# Tuning a minibinder against a Gossypium TF-B3 protein

The target is a TF-B3 domain-containing protein from Gossypium.

Target sequence: MEMGLEPPPDMPQVFQDCIRDLGGSEIKLVIQKFLQVSDLKSQQNRLSMSLKQIRNPFLNEDEDRMLNAKRQMAVTLVEPCLSVSTVNLAKWSIGSSMSYIINGDYSKVLKNNRDRLKPNAVVQIWSFRIQPNSQLGFALIKVIDGEDGHIIN

Starting minibinder: SGERARRLVRFVAALARLLGVRLSPEEQALIERLMAEHPEEAKKFMRALKEVGSPEEFMEAVREFVERAERLSQ

Structure prediction before any mutation:
Amino acid sequence: MEMGLEPPPDMPQVFQDCIRDLGGSEIKLVIQKFLQVSDLKSQQNRLSMSLKQIRNPFLNEDEDRMLNAKRQMAVTLVEPCLSVSTVNLAKWSIGSSMSYIINGDYSKVLKNNRDRLKPNAVVQIWSFRIQPNSQLGFALIKVIDGEDGHIIN
Amino acid sequence: SGERARRLVRFVAALARLLGVRLSPEEQALIERLMAEHPEEAKKFMRALKEVGSPEEFMEAVREFVERAERLSQ
């Protein structure tokens, strides 16, 4: 096996356009993950992002201090359906590890996007900064369908 | 079945592309054959792929699968 490297695909243009219309910039891929059942239970109302799976740092120093002090912050979210909403970001201990958690109105995001957010789907979360205050935003993008993920179980 | 292996290798190729890993048609054919011949190794491989977060981790998972499956074919 002599597998090579090549540039990964860019964020889909419709998401780039949405982020630009919000005044967003500094777009970075934060995580690519398989959705787990726990990410999809409305009662748990959270999407977890394991620190081990984070591809790029996305917080500034003040935000990092806030989350380490167990405070939550509001984040603009571009949903898979391109609706724009507000969710919360927190940092939790889960077992012996740490995760960033999207919560707040996340269960509403699940309701709005049931056709895309399914078990074993692969999603990406991208971060961006909204000017003039450099407010943190995320885009949540489905990149592989959950039906394809079903065959891997 | 061969149909299941074909679907799985399409998924593996899709994940490779998203991570920026090039899998040649020859490499995909090898992976497909080994998955069809060794279903228990294919299951381990797919579970490992759920944990990869980088091109390097993906490539290591593929190499490990191919090495184990080829040894079992001897």

All structures and outcomes here come from computation, and none was measured by experiment.

## 1. Arg4 to Glu

Problem: In binder helix 1, Arg4 hydrogen-bonds to the backbone of target Ile151. Is a change to Glu a gain, a loss or neutral for binding?

Solution: Neutral, by prediction, so the starting design remains the running best. Glu4 gives up the hydrogen bond and rests against target His150, while binder Val62 reaches target Met1. The original bond seems dispensable.

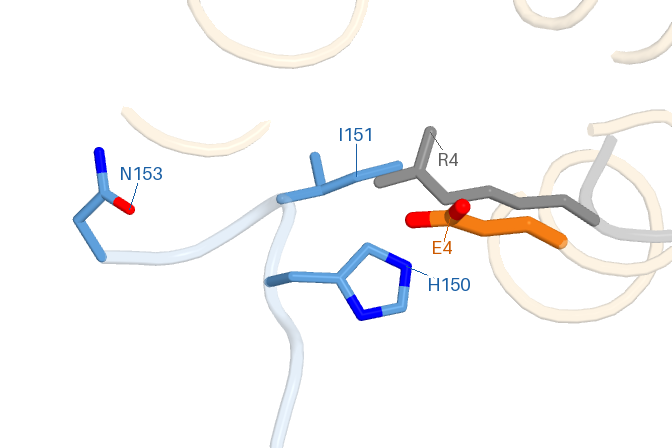
Arg4 to Glu, with the old side chain in gray, the new one in orange, and target His150, Ile151 and Asn153 in blue. Each close-up shows one of several predicted models, with close polar atoms joined by dashes; the text goes by what most predictions agree on, which may be fewer bonds.

## 2. Glu51 to Ile

Problem: Glu51, in binder helix 3, only grazes target Gln53. Does Ile here help, hurt or make no difference?

Solution: It makes no predicted difference and is not kept. Ile51 is just as marginal to Gln53, which suggests that this side chain contributes little.

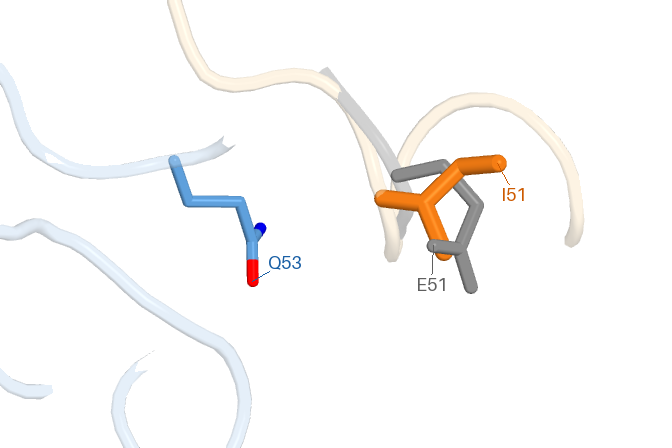
Glu51 to Ile beside target Gln53.

## 3. Ala14 to Glu

Problem: Ala14, in binder helix 1, lies against target Ile144. Does Glu give better affinity than the running best has?

Solution: Yes, predicted affinity is better, and Glu14 is carried forward. It still meets Ile144. Binder Leu15 gains target Phe34 and binder Arg22 bonds to the backbone of target Leu5, although binder Leu18 loses target Gln32. Glutamate's carbon stem may cover the isoleucine while its charge stays in water.

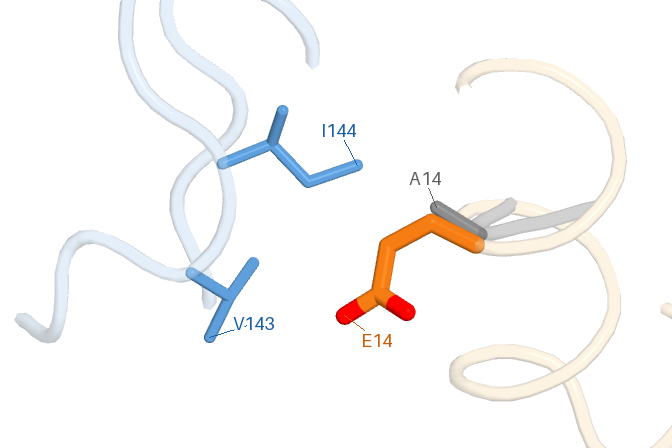
Ala14 to Glu near target Val143 and Ile144.

## 4. Leu19 to Tyr

Problem: Leu19, at the end of binder helix 1, lightly brushes target Pro8, Gln32 and Arg55. After a change to Tyr, how does the candidate compare with the running best?

Solution: It is predicted to bind better and becomes the running best. Tyr19 makes the same faint contacts, but binder Lys50 and Val52 gain backbone hydrogen bonds to target Gln53, and binder Leu18 recovers Gln32. Binder Arg22 loses its bond to target Leu5. The benefit may be indirect, through a shift in how the binder sits.

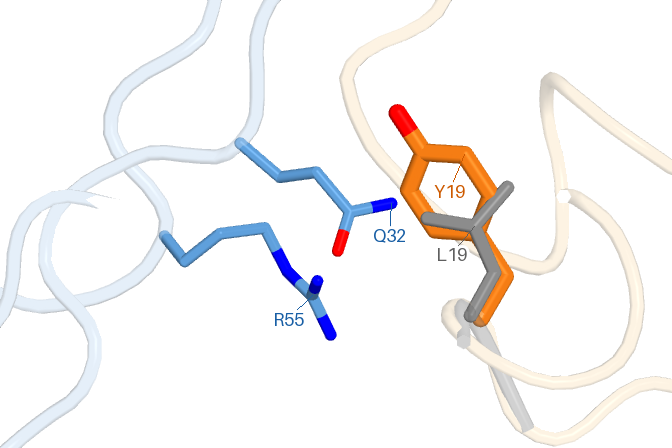
Leu19 to Tyr with target Gln32 and Arg55.

## 5. Met59 to Tyr

Problem: Met59, in binder helix 4, nestles against target Met3 and Leu5. How does a candidate with Tyr here perform?

Solution: It is predicted to fall far short of the running best, so Met59 stays. Tyr59 touches Met3 and bonds to its backbone but loses Leu5, and binder Arg63 comes off Met3. A rigid ring probably fits this greasy spot less well than flexible methionine, despite the added hydrogen bond.

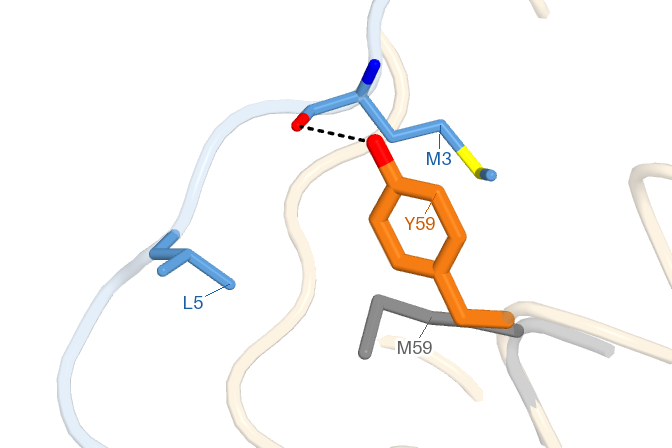
Met59 to Tyr next to target Met3 and Leu5.

## 6. Arg63 to Ile

Problem: Arg63, also in binder helix 4, leans on target Met3. Should a change to Ile get priority when choosing binders to make?

Solution: No, set it aside, because predicted binding falls sharply. Ile63 still touches Met3, so the contacts do not explain the drop. Arginine's reach, charge or greater ease in a helix may matter.

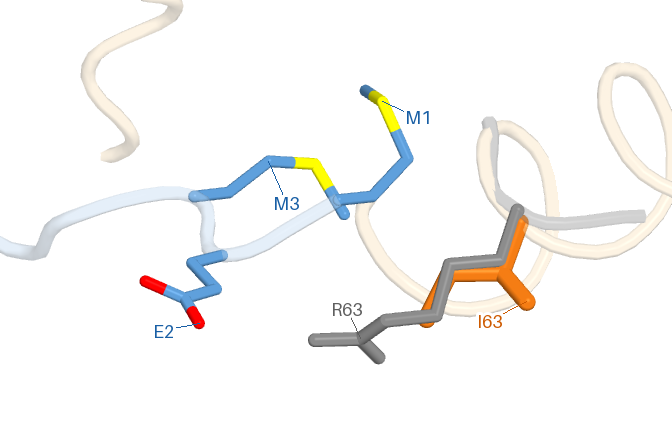
Arg63 to Ile with target Met1, Glu2 and Met3.

## 7. Lys50 to Leu

Problem: Lys50, in binder helix 3, touches target Phe34 and Ile152, hydrogen-bonds to target Asn120, and bonds through its backbone to target Gln53. Is Leu a gain, a loss or neutral?

Solution: A large predicted loss, so Lys50 stays. Leu50 keeps the nonpolar contacts but neither hydrogen bond. Binder Val52 also releases Gln53, and binder Glu14 leaves target Ile144. Lysine appears to suit this site because it pairs a greasy stem with a polar tip, which leucine lacks.

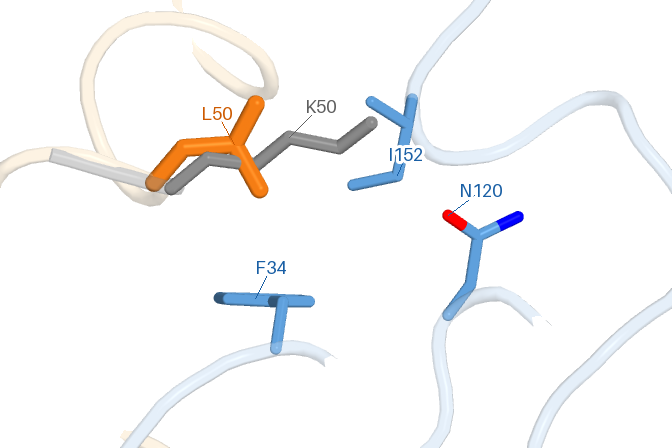
Lys50 to Leu among target Phe34, Asn120 and Ile152.

## 8. Gly53 to Trp

Problem: Gly53, in the binder loop after helix 3, skims target Gln53 and Arg55. Does Trp help, hurt or leave binding alone?

Solution: It hurts in the model and is dropped. Trp53 presses against target Lys52 and Gln53, but the backbone bonds from binder Lys50 and Val52 to Gln53 disappear. Glycine's small size and flexibility may let the loop take the shape those bonds need.

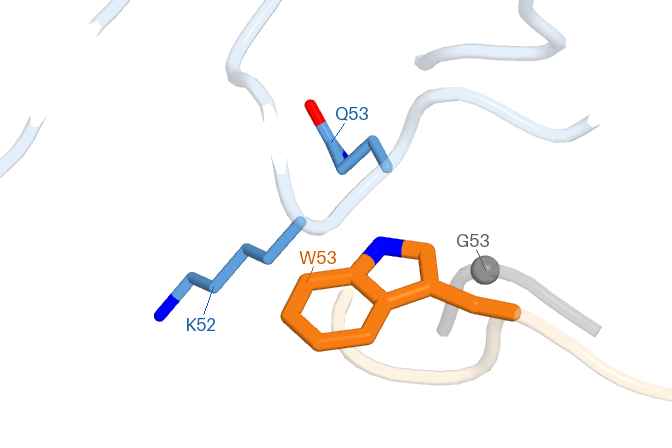
Gly53 to Trp beside target Lys52 and Gln53.

## 9. Gly20 to Trp

Problem: Gly20, in the binder loop after helix 1, shares a backbone-to-backbone hydrogen bond with target Glu6. Does Trp improve on the affinity of the running best?

Solution: No, predicted affinity is far poorer, and Gly20 stays. The bond survives and Trp20 adds target Pro7 and Pro8, while binder Arg22 loses its packing against target Gly4. Glycine often ends a helix with backbone angles that strain other residues, which may be the case here.

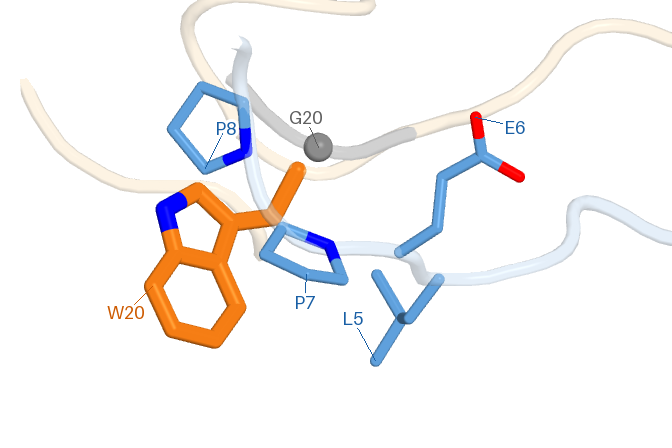
Gly20 to Trp along target Leu5, Glu6, Pro7 and Pro8.

## 10. Arg47 to Gln

Problem: Arg47, in binder helix 3, has no lasting contact with the target. With Gln in its place, how does binding compare?

Solution: The candidate is expected to bind comparably, and the running best stands. Gln47 hydrogen-bonds to the backbone of target Ile152, but this may merely replace a bond to water.

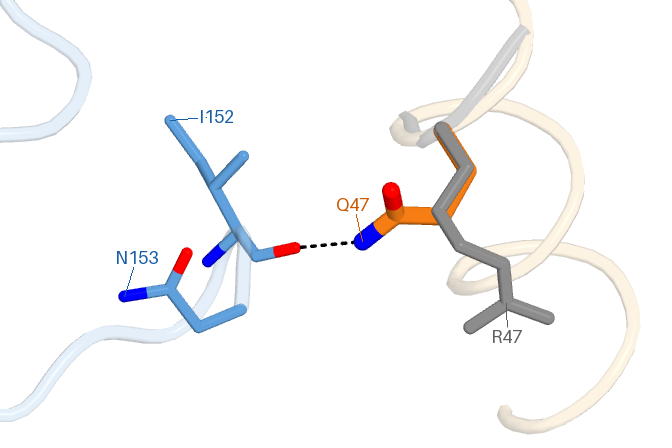
Arg47 to Gln near target Ile152 and Asn153.

## 11. Phe11 to His

Problem: Phe11, in binder helix 1, sits among target Phe34, Val122, Ile144 and Ile151. How does His fare against the running best?

Solution: It is predicted to underperform by a wide margin and is discarded. His11 retains only Phe34, and binder Arg4 loses a bond to the backbone of target His150. A polar ring is probably costly to bury in this hydrophobic patch.

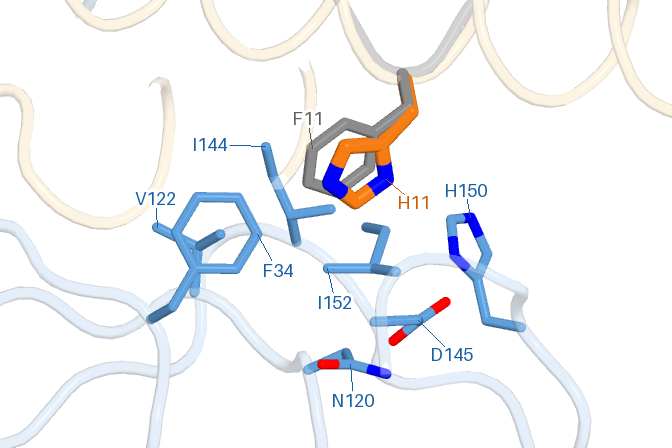
Phe11 to His amid target residues including Phe34, Val122 and Ile144.

## 12. Phe11 to Val

Problem: The running best still has Phe11 against target Phe34, Val122, Ile144 and Ile151. Does a change to Val deserve priority?

Solution: Yes, predicted binding rises, and Val11 is carried forward. Like histidine, it retains only Phe34, and binder Arg4 loses the same bond, so contacts alone cannot separate the two. Valine may succeed by staying nonpolar while fitting more easily than phenylalanine.

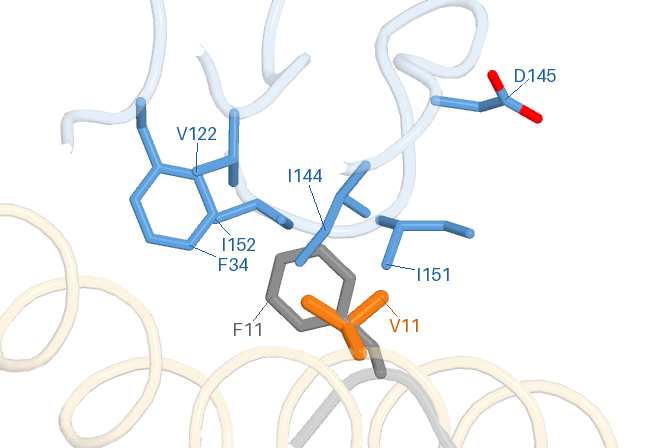
Phe11 to Val amid target residues including Phe34, Val122, Ile144 and Ile151.

## 13. Leu8 to Ile

Problem: In the running best, Leu8 of helix 1 makes no consistent target contact. Does Ile count as a gain, a loss or neutral?

Solution: Neutral in the model, so Leu8 remains. Ile8 just grazes target Ile151, and binder Arg7 meets target His150. Such contacts with the target's C-terminal tail seem to add little.

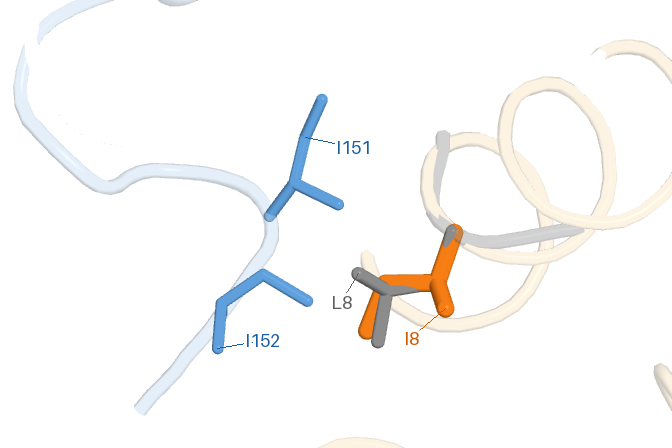
Leu8 to Ile beside target Ile151 and Ile152.

## 14. Leu30 to Thr

Problem: Leu30, in binder helix 2, hardly reaches target Met1. Is Thr helpful, harmful or neutral?

Solution: It is computed to be neutral and is not adopted. Thr30 makes firmer contact with Met1, a benefit perhaps offset by threonine's weaker preference for helices.

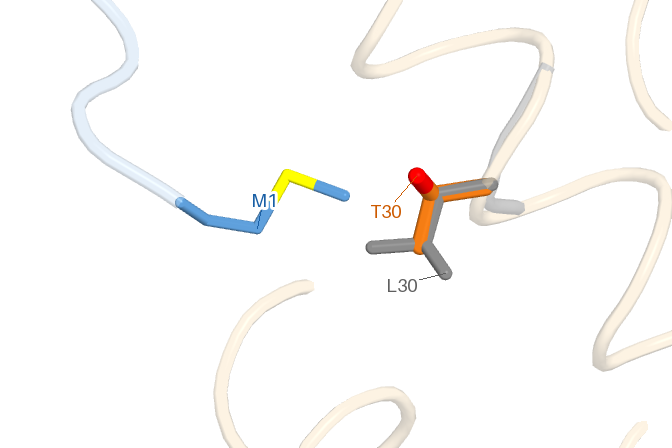
Leu30 to Thr next to target Met1.

## 15. Arg63 to Val

Problem: Arg63 of binder helix 4 still rests on target Met3. Does Val give better affinity than the running best has?

Solution: No, predicted affinity is far poorer, and Arg63 stays. This candidate cannot be placed reliably on the target, so its contacts are unknown. Valine and isoleucine are both short, uncharged and branched near the backbone, and any of those traits might underlie their shared result.

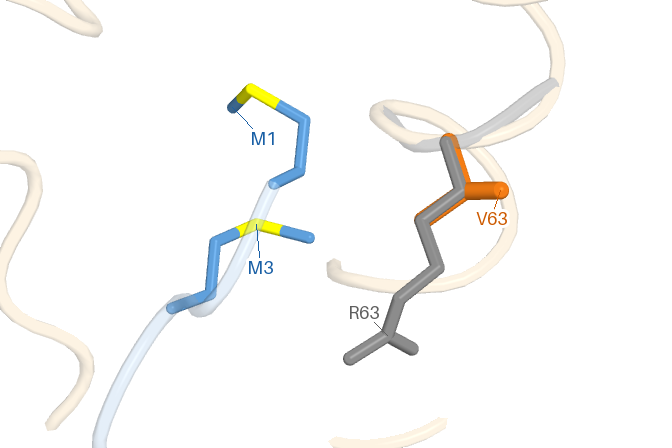
Arg63 to Val, laid onto the earlier design's pose, with target Met1 and Met3.

## 16. Val62 to Tyr

Problem: Val62, in binder helix 4, touches target Met3. Following a change to Tyr, how does binding compare with the running best?

Solution: The candidate is predicted to bind worse and is dropped. Tyr62 meets target Met1 instead. Among other shifts, binder Ile31 loses Met1 and binder Met59 loses target Leu5. The larger ring probably crowds the surface that holds the target's N-terminus.

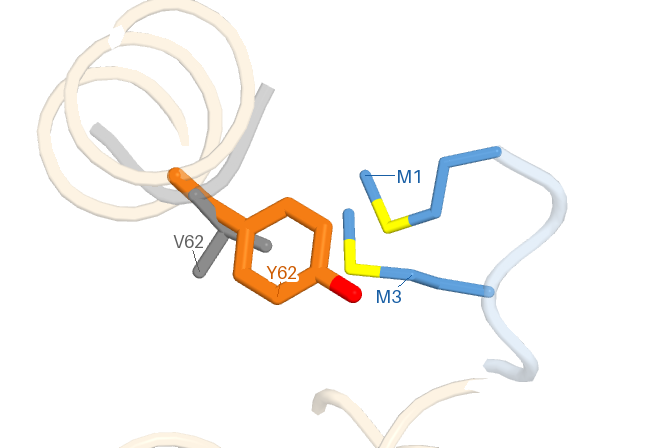
Val62 to Tyr with target Met1 and Met3.

## 17. Ser54 to Trp

Problem: Ser54, in the binder loop before helix 4, brushes target Arg55. How does Trp affect the binder's performance?

Solution: It is expected to underperform the running best, so Ser54 stays. Trp54 and binder Pro55 settle against Arg55, while binder Tyr19 loses the contact it has by now formed there. Displacing that tyrosine contact may cost more than the new packing returns.

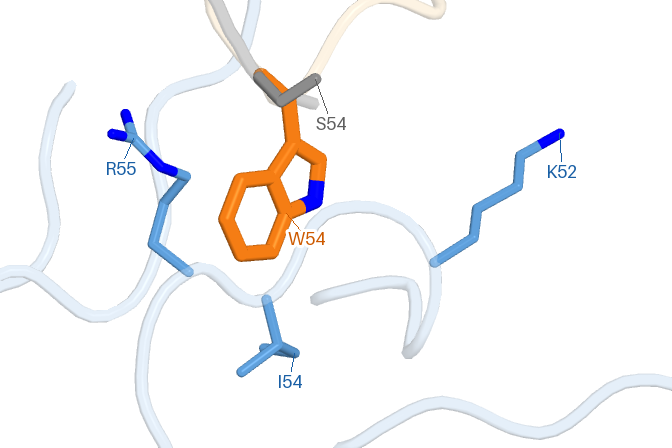
Ser54 to Trp near target Lys52, Ile54 and Arg55.

## 18. Glu27 to Trp

Problem: Glu27, in binder helix 2, lies against target Met1 and hydrogen-bonds to the backbone of target Glu2. Is there reason to prioritize Trp?

Solution: Not particularly. Predicted binding is about the same, so Glu27 remains. Trp27 keeps both interactions and adds target Met3, but binder Ile31 and Val66 lose Met1. The gains and losses appear to cancel.

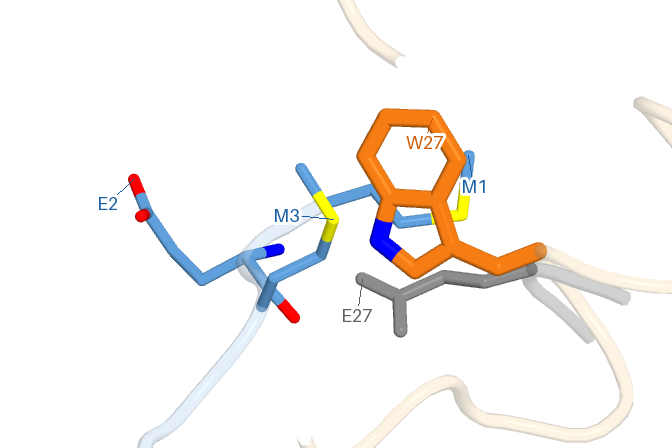
Glu27 to Trp alongside target Met1, Glu2 and Met3.

## 19. Arg17 to Ile

Problem: Arg17, in binder helix 1, makes glancing contact with target Pro8 and Pro9. Is Ile a gain, a loss or neutral?

Solution: The prediction is neutral, and the change is not kept. Ile17 sits more snugly on Pro9, and the backbone of binder Leu18 bonds to target Gln32. This position may be too peripheral to matter much.

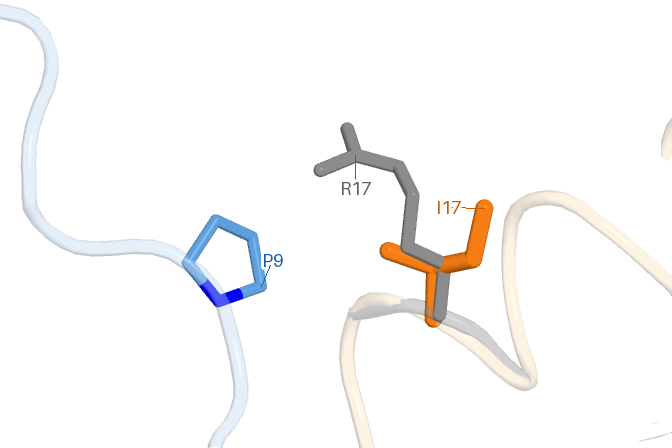
Arg17 to Ile beside target Pro9.

## The final design and what the target wants

The overall best carries Ala14 to Glu, Leu19 to Tyr and Phe11 to Val. It is predicted to bind far better than the starting design, with a confidently modelled interface.

Final sequence: SGERARRLVRVVAELARLYGVRLSPEEQALIERLMAEHPEEAKKFMRALKEVGSPEEFMEAVREFVERAERLSQ

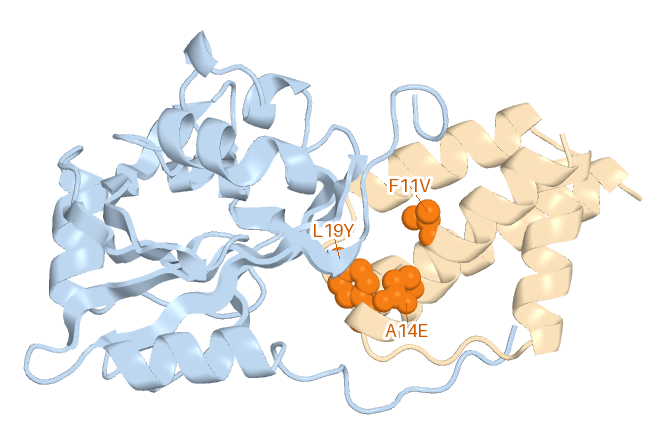
The whole final complex, with the target in pale blue, the binder in pale orange and the changed side chains as orange spheres.

The predictions favor a binder whose helix 1 covers target Phe34, Val143 and Ile144 with nonpolar surface, here from Val11, Leu15, Leu18 and probably the stem of Glu14. Binder position 11 does best with a small hydrophobic residue and poorly with polar histidine. At binder position 19, near target Arg55, tyrosine is preferred to leucine.

The target's N-terminal stretch is held by backbone bonds from binder Gly20 and Arg22, and by a salt bridge from Arg22 to target Glu6. Binder helices 2 and 4 cradle target Met1 and Met3, where the predictions favor the binder's flexible Met59, compact Val62 and long, charged Arg63. Binder position 50 calls for lysine, whose stem and tip can serve target Phe34 and Asn120 together.

On the binder, the predictions argue against tryptophan at loop positions 20, 53 and 54, tyrosine at 59 and 62, and short branched residues at 63. Extra contacts at the rim bring little predicted benefit, and added bulk that disturbs existing contacts tends to weaken modelled binding.